Engineer: The target is a Cro/CI family transcriptional regulator from Pseudomonadota.

Target sequence: MDALSRAVEIAKGQAALASAIGVKQQHVWNWLSRGRVPAEHCPAIERATAGAVRCEELRPDVAWGVLREQVEPTPEPAKAGA

Starting nanobody, numbered sequentially along the chain: QVQLQESGGGLEQPGGSLRLSCATSGVTGTIINEGWYRQAPGKQRELVATFFFVGATHYADFVEGRFTISRDNAKNTVYLQMNGLRPEDTAVYYCHAGAYDRRSRRYTEYWGQGTQVTVSS

A model of the two together, with the target as the first chain:
């Protein structure tokens, strides 16, 4: 299942995802039909799914690294956590 | 263990009001969405309203502005204020929550037991 379809499934429908990211349901339908999400809307989808669907999955052709100012966390040392 | 505890259902007259509550506990990760579905006898379960953790809400068309979903983050409780009740709103209302755990990369859905709402004249 592609990333956009997964986001729709998590949100429980195209109209619900549209509400969550502030677009019209028609836009989500169009993106599904074309198989392509506009890059400008990918961050809202990632945020609305709490990272379950990432920009890199939605638009792998875009260099998202430039927009991510944080370095990926290093693996935690062998120290007791919670 | 995750618990969704519903309350607030009951019997009302047409035009009346009810407020449903759903308290959640034990969820690991981030609750992405939570809300309400309903199911009348012989019908499919249908979405009523969703509250997204980013603050957005969504309502099914049949709600027609009569219901309002809200959340008290301190209590981990979602509410459905139902005004202008109609006989066709009669159904079992189920609380729903979807959660994503970034560490395990798992999305999990949770459902309440249901609370009966009955609207009759």
């Amino acid at each position: 299942m592609d990333a956009l379809s997964r986001a729709v499934e998590i949100a429980k429908g195209q109209a619900a995802l549209a509400s969550a990211i502030g677009v019209k349901q028609q836009h989500v339908w169009n993106w599904l039909s074309r198989g392509r999400v506009p890059a400008e809307h990918c961050p809202a989808i990632e945020r609305a799914t709490a990272g379950a669907v990432r920009c890199e999955e939605l638009r792998p052709d875009v260099a998202w690294g430039v927009l991510r100012e944080q370095v990926e966390p290093t693996p935690e040392p062998a120290k007791a956590g919670a | 263990q995750v618990q969704l505890q519903e309350s607030g259902g009951g019997l009302e007259q047409p035009g009346g009001s009810l407020r449903l509550s759903c308290a959640t506990s034990g969820v690991t990760g981030t609750i992405i969405n939570e809300g309400w579905y309903r199911q009348a006898p012989g019908k499919q379960r249908e979405l009523v309203a969703t509250f997204f953790f980013v603050g957005a809400t969504h309502y099914a068309d049949f709600v027609e502005g009569r219901f309002t979903i809200s959340r008290d983050n301190a209590k981990n409780t979602v509410y459905l204020q139902m005004n202008g009740l109609r006989p066709e709103d009669t159904a079992v209302y189920y609380c729903h929550a979807g959660a994503y755990d970034r560490r395990s990369r798992r999305y999990t859905e949770y459902w309440g037991q249901g609370t009966q709402v009955t609207v009759s004249s």

Analyst: Every structure and every effect of a sequence change here is a computed prediction, not a measurement.

Engineer: The first trial is Phe52→Tyr in the nanobody's CDR2, where the ring rests on target Ala11, Ala16 and Ala20. Describe the change in predicted affinity.

Analyst: Predicted affinity falls sharply, and the variant has no reliable pose. The three alanines make a nonpolar surface that probably accommodates an added hydroxyl poorly. The starting design stays as the template, the best design so far.

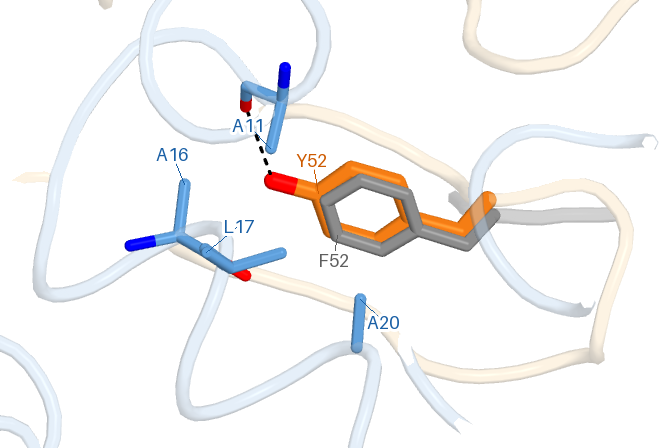
Phe52→Tyr beside target Ala11, Ala16, Leu17 and Ala20, with the old side chain gray, the new one orange and target residues blue. Only one of the repeated predictions is pictured each time, with dashes for its possible hydrogen bonds; the text goes by what most predictions agree on, which may be fewer bonds.

Engineer: Thr30 in CDR1 touches target Ala50. Tell me if Thr30→Ile compromises binding.

Analyst: No, predicted binding is intact and about level. Isoleucine touches the same alanine, while binder Arg102 gains a hydrogen bond to the Ala50 backbone and no longer sits near the like charge of target Arg54. None of this yields a net benefit, so Thr30 stays.

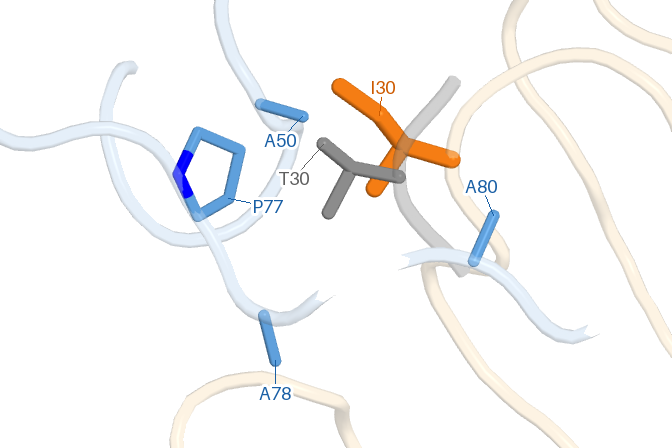
Thr30→Ile with target Ala50, Pro77, Ala78 and Ala80.

Engineer: Ile32, also in CDR1, lies against target Ile10, Thr49 and Ala50. Explain whether the Ile32→Ala variant gains or loses affinity compared with the template.

Analyst: It gains predicted affinity and becomes the template. Alanine keeps only the Thr49 contact. Binder Tyr100 picks up target Ala50, while binder Phe53 leaves target Ala48 and binder Tyr107 loses its hydrogen bond to the target's Ile10 backbone. The smaller side chain may let the loops settle more comfortably.

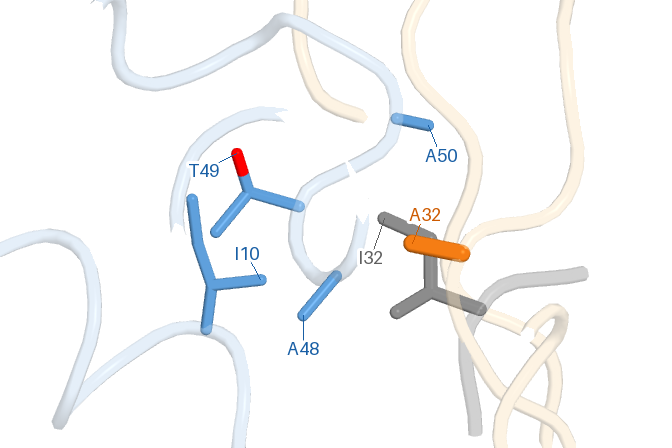
Ile32→Ala with target Ile10, Ala48, Thr49 and Ala50.

Engineer: His58 in CDR2 covers target Ala15, Ala16 and Ser19. How does predicted affinity change with His58→Phe?

Analyst: It rises, and Phe58 is carried forward. The new ring covers the same residues, and binder Tyr37 now reaches target Lys12. A less polar ring plausibly suits the two alanine methyl groups better than histidine does.

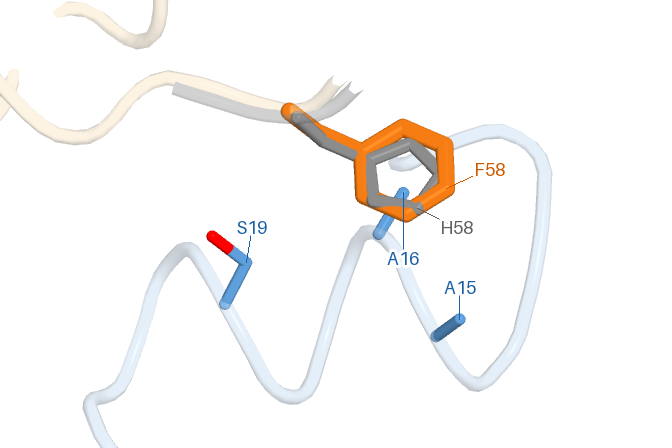
His58→Phe with target Ala15, Ala16 and Ser19.

Engineer: Phe53 in CDR2 now only grazes target Arg47. Does Phe53→Arg compromise binding?

Analyst: It doesn't; it strengthens predicted binding, and Arg53 joins the template. The arginine makes no lasting contact with the target, so contacts don't explain the gain. A charged side chain may simply suit a mostly exposed position better than an underused hydrophobic ring.

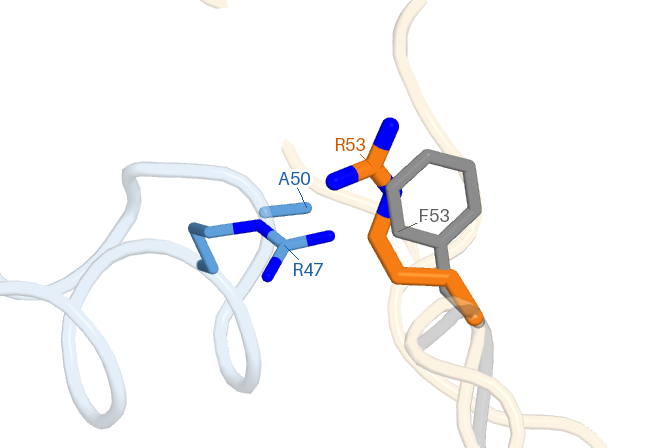
Phe53→Arg with target Arg47 and Ala50.

Engineer: Thr57 in CDR2 hydrogen-bonds to target Ser19 through its backbone. Does the Thr57→Ile variant gain or lose affinity?

Analyst: It loses predicted affinity, so threonine stays. The backbone bond survives, and binder Tyr107 even adds a contact with target Ala52. The cause isn't visible at the interface and may lie in how threonine supports its own loop.

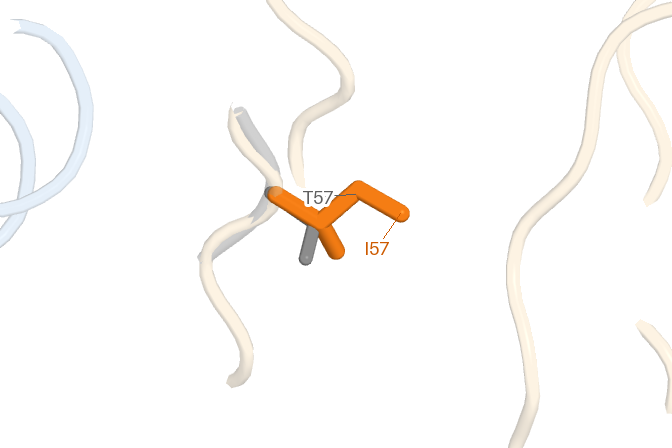
Thr57→Ile, with no target residue near enough to be drawn.

Engineer: Tyr107 in CDR3 leans on target Ile10. Describe what Tyr107→Arg does to predicted affinity.

Analyst: It drops steeply, and no dependable pose emerges. A flexible, charged side chain is probably a poor replacement for a broad ring against isoleucine's hydrocarbon surface. The template keeps Tyr107.

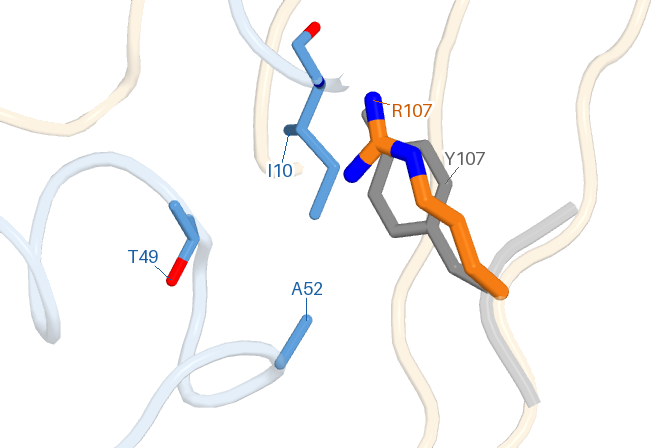
Tyr107→Arg laid onto the template's pose, with target Ile10, Thr49 and Ala52.

Engineer: In the current template, Phe52 still sits on target Ala11, Ala16 and Ala20. Tell me if Phe52→Tyr compromises binding in this setting.

Analyst: Yes, predicted binding is badly compromised, and the substitution is dropped again. This time there is a pose, with tyrosine touching all three alanines and hydrogen-bonding to the backbone of Ala11. That bond apparently doesn't repay the cost of fitting a polar group into a snug, nonpolar site.

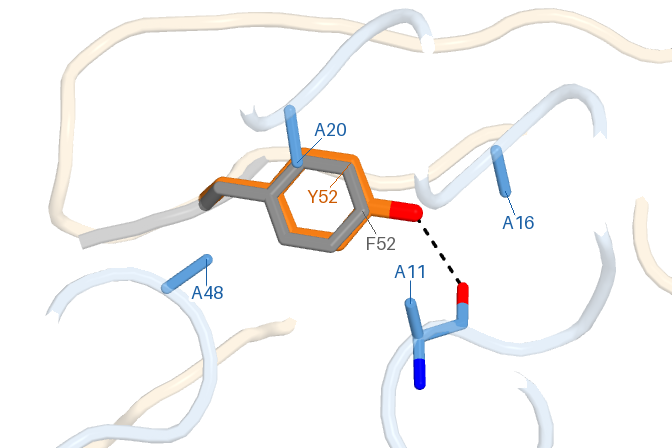
Phe52→Tyr with target Ala11, Ala16, Ala20 and Ala48.

Engineer: Against those same target alanines, explain whether Phe52→Leu gains or loses affinity.

Analyst: It loses a great deal of predicted affinity, and its placement on the target is uncertain. Hydrophobicity alone seems insufficient, since leucine is shorter and lacks a flat face. Together with the tyrosine results, this suggests the site needs phenylalanine's particular shape, and Phe52 stays.

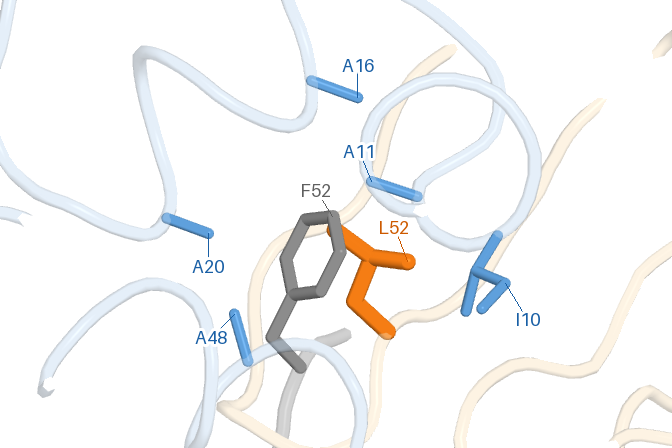
Phe52→Leu with target Ile10, Ala11, Ala16, Ala20 and Ala48.

Engineer: Binder Phe58 lies over target Ala15, Ala16 and Ser19. What happens to predicted affinity with Phe58→Tyr?

Analyst: It holds steady. Tyrosine makes the same contacts, so there appears to be room for a hydroxyl here, unlike at binder position 52. With nothing gained, the template keeps Phe58.

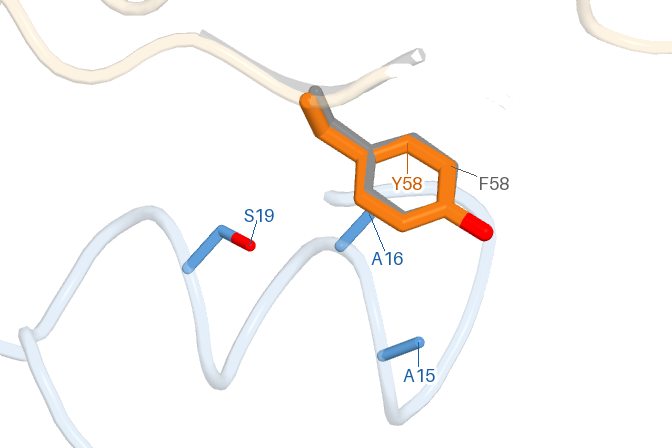
Phe58→Tyr with target Ala15, Ala16 and Ser19.

Engineer: Binder Ala32 touches target Thr49. Does Ala32→Gly compromise binding?

Analyst: Yes, severely in the prediction, so alanine stays. The pose shifts, glycine only brushes target Ala48 and Ala50, and binder Asn33 loses its hydrogen bond to the target's Ile10 backbone. A methyl group seems the best fit of those tried: isoleucine may crowd the spot, while glycine may leave a gap and loosen the loop.

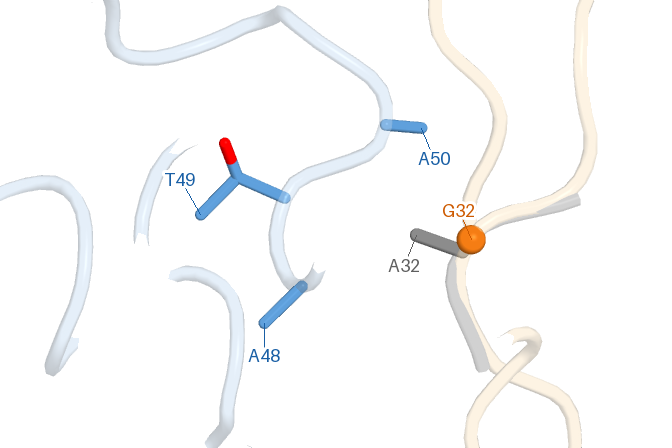
Ala32→Gly with target Ala48, Thr49 and Ala50.

Engineer: Val54 in CDR2 rests against target Arg47. Does the Val54→Glu variant gain or lose affinity relative to the template?

Analyst: It loses predicted affinity and is set aside. Glutamate still touches Arg47, but no salt bridge appears despite the opposite charges. Valine probably uses the hydrocarbon part of the arginine, whereas glutamate gives up some surrounding water without a matching reward.

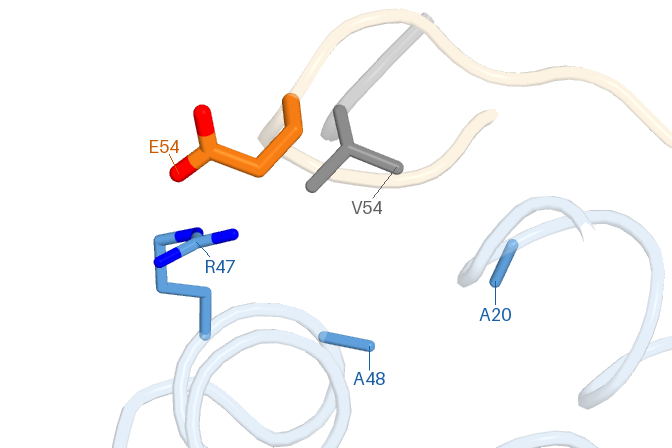
Val54→Glu with target Ala20, Arg47 and Ala48.

Engineer: Back to binder Tyr107, which contacts target Ile10. Describe the change in predicted affinity from Tyr107→Gly.

Analyst: It falls a long way, leaving no trustworthy pose. Removing the side chain presumably uncovers Ile10 and may also make CDR3 more flexible. The template is unchanged.

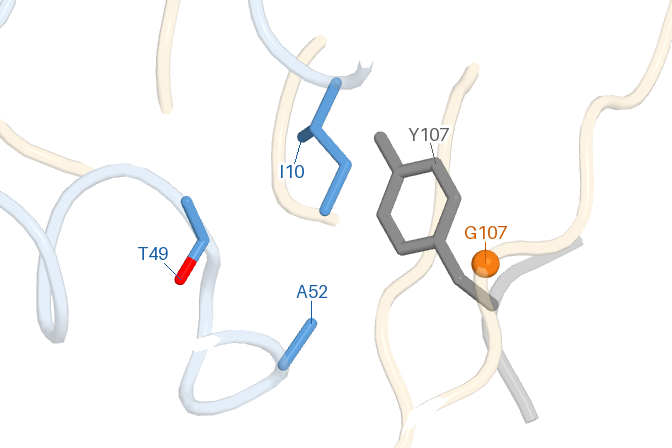
Tyr107→Gly laid onto the template's pose, with target Ile10, Thr49 and Ala52.

Engineer: At that same contact with target Ile10, tell me if Tyr107→Leu compromises binding.

Analyst: Yes, predicted binding is weaker, though less so than with arginine or glycine. Leucine keeps the Ile10 contact. The series suggests that nonpolar bulk preserves the pose and that an aromatic ring serves better still, so Tyr107 remains.

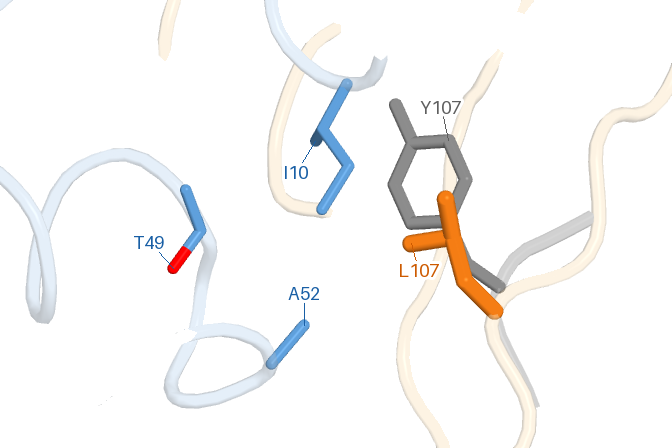
Tyr107→Leu with target Ile10, Thr49 and Ala52.

Engineer: Phe58→Leu changes the binder residue covering target Ala15, Ala16 and Ser19. Explain whether this variant gains or loses affinity.

Analyst: It loses heavily in predicted affinity, with no convincing pose, and is not kept. Leucine's branched shape may sit awkwardly where a flat ring lies easily, though without a pose that is tentative.

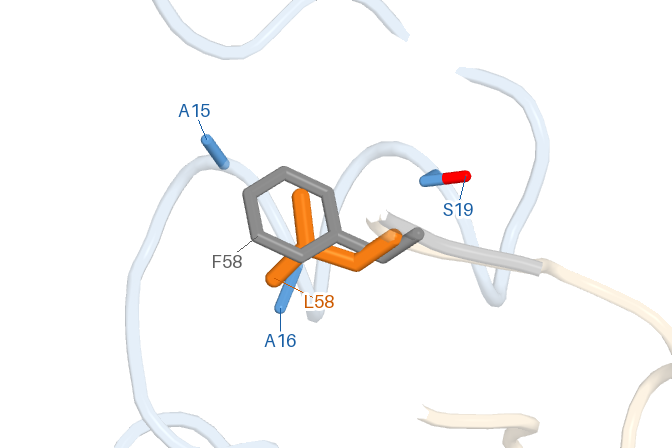
Phe58→Leu laid onto the template's pose, with target Ala15, Ala16 and Ser19.

Engineer: Binder Thr57 reaches target Ser19 by a backbone hydrogen bond. How does predicted affinity respond to Thr57→Gly?

Analyst: It falls sharply although that bond persists, so Thr57 stays. As with isoleucine, the contacts don't account for the loss. Threonine's branched, polar side chain may help shape CDR2, with isoleucine supplying only the branching and glycine neither property.

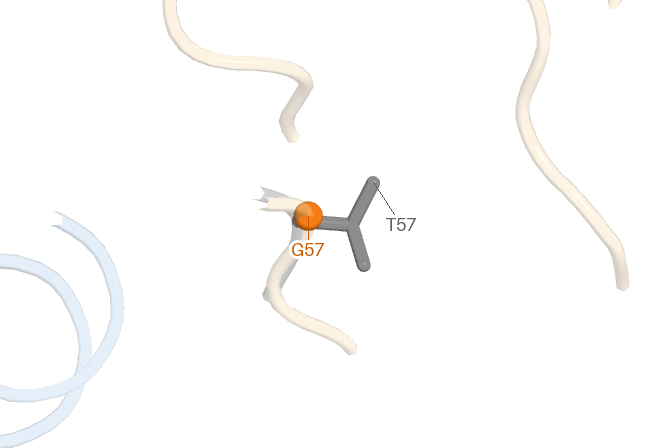
Thr57→Gly, with no target residue close enough to be shown.

Engineer: Tyr100 in CDR3 spans target Ala50, Gly51 and Ala52. Does Tyr100→Phe compromise binding?

Analyst: No, binding is predicted to be essentially unchanged. Phenylalanine spans the same stretch of target loop, which suggests that the ring makes the contact and the hydroxyl adds little. The template retains Tyr100.

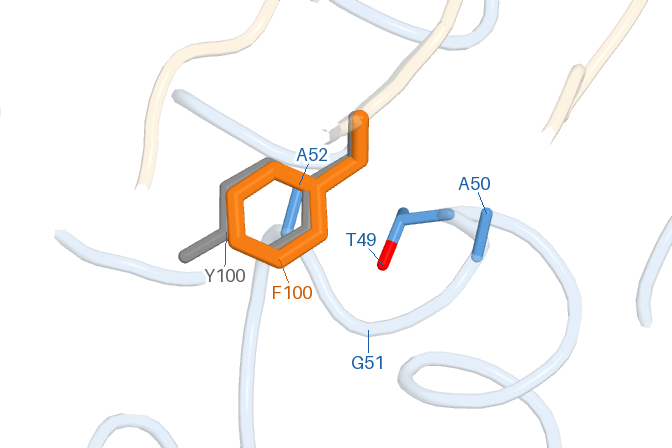
Tyr100→Phe with target Thr49, Ala50, Gly51 and Ala52.

Engineer: Phe58→Ser replaces the binder's ring over target Ala15, Ala16 and Ser19. Is affinity gained or lost?

Analyst: Neither; predicted affinity is conserved, and Phe58 stays. Serine touches only Ala16, while binder Val54 gains a contact with target Ala20, which may compensate. So a ring isn't essential here. Phenylalanine, tyrosine and serine all fare better than histidine or leucine, a pattern that neither size nor polarity alone explains.

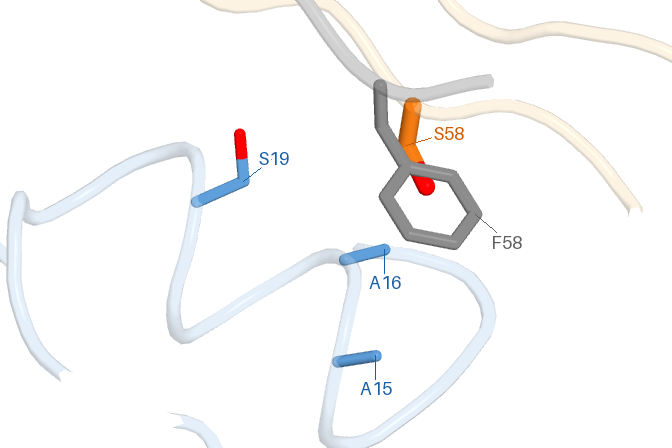
Phe58→Ser with target Ala15, Ala16 and Ser19.

Engineer: Asn33 in CDR1 hydrogen-bonds to the backbone of target Ile10. Describe the change in predicted affinity resulting from Asn33→Leu.

Analyst: Predicted affinity rises, and this variant becomes the template. Leucine gives up the hydrogen bond and nestles against Ile10, while binder Tyr107 gains a contact with target Ala52. Nonpolar packing on this isoleucine seems to be worth more than the polar bond it replaces.

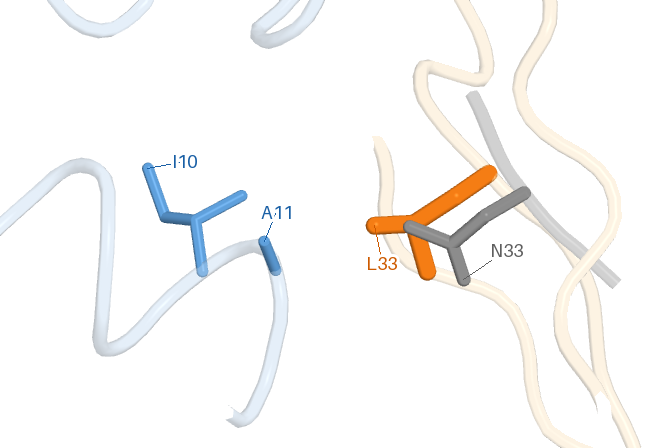
Asn33→Leu with target Ile10 and Ala11.

Engineer: Which design is best overall?

Analyst: That last one, carrying Ile32→Ala/Asn33→Leu/Phe53→Arg/His58→Phe. It is predicted to bind far better than the starting nanobody, and its interface is modelled with confidence.

Final sequence: QVQLQESGGGLEQPGGSLRLSCATSGVTGTIALEGWYRQAPGKQRELVATFFRVGATFYADFVEGRFTISRDNAKNTVYLQMNGLRPEDTAVYYCHAGAYDRRSRRYTEYWGQGTQVTVSS

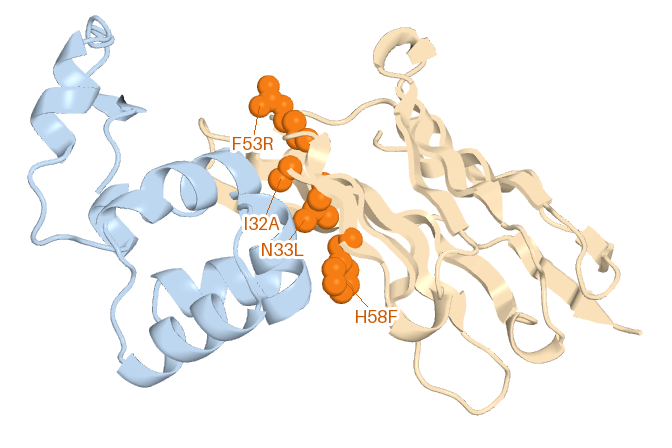
The whole final complex, with the target pale blue, the binder pale orange and the side chains that differ from the start as orange spheres.

Engineer: What does this target want from a binder?

Analyst: The predictions favor closely fitted, mostly nonpolar side chains on its alanine-rich surface. Binder Phe52 on target Ala11, Ala16 and Ala20 tolerates neither replacement tried. Target Ile10 is best served by binder Leu33 together with the ring of Tyr107. Binder position 32 favors alanine beside target Thr49 and Ala50, and position 100 takes tyrosine or phenylalanine over target Ala50, Gly51 and Ala52.

Binder position 58 accepts phenylalanine, tyrosine or serine, and position 30 threonine or isoleucine. Valine suits position 54 against target Arg47, while Arg53 and Thr57 are favored for reasons the contacts don't reveal. Binder Ala56 on target Ala20 and the salt bridge from binder Glu109 to target Lys12 complete the modelled interface, though neither is varied.

In the binder, the predictions argue against glycine at 32, 57 or 107, leucine in place of the rings at 52, 58 or 107, isoleucine at 57, a hydroxyl on the ring at 52, glutamate at 54 and arginine at 107. On this surface, a good nonpolar fit appears to count for more than an extra hydrogen bond or a nearby opposite charge.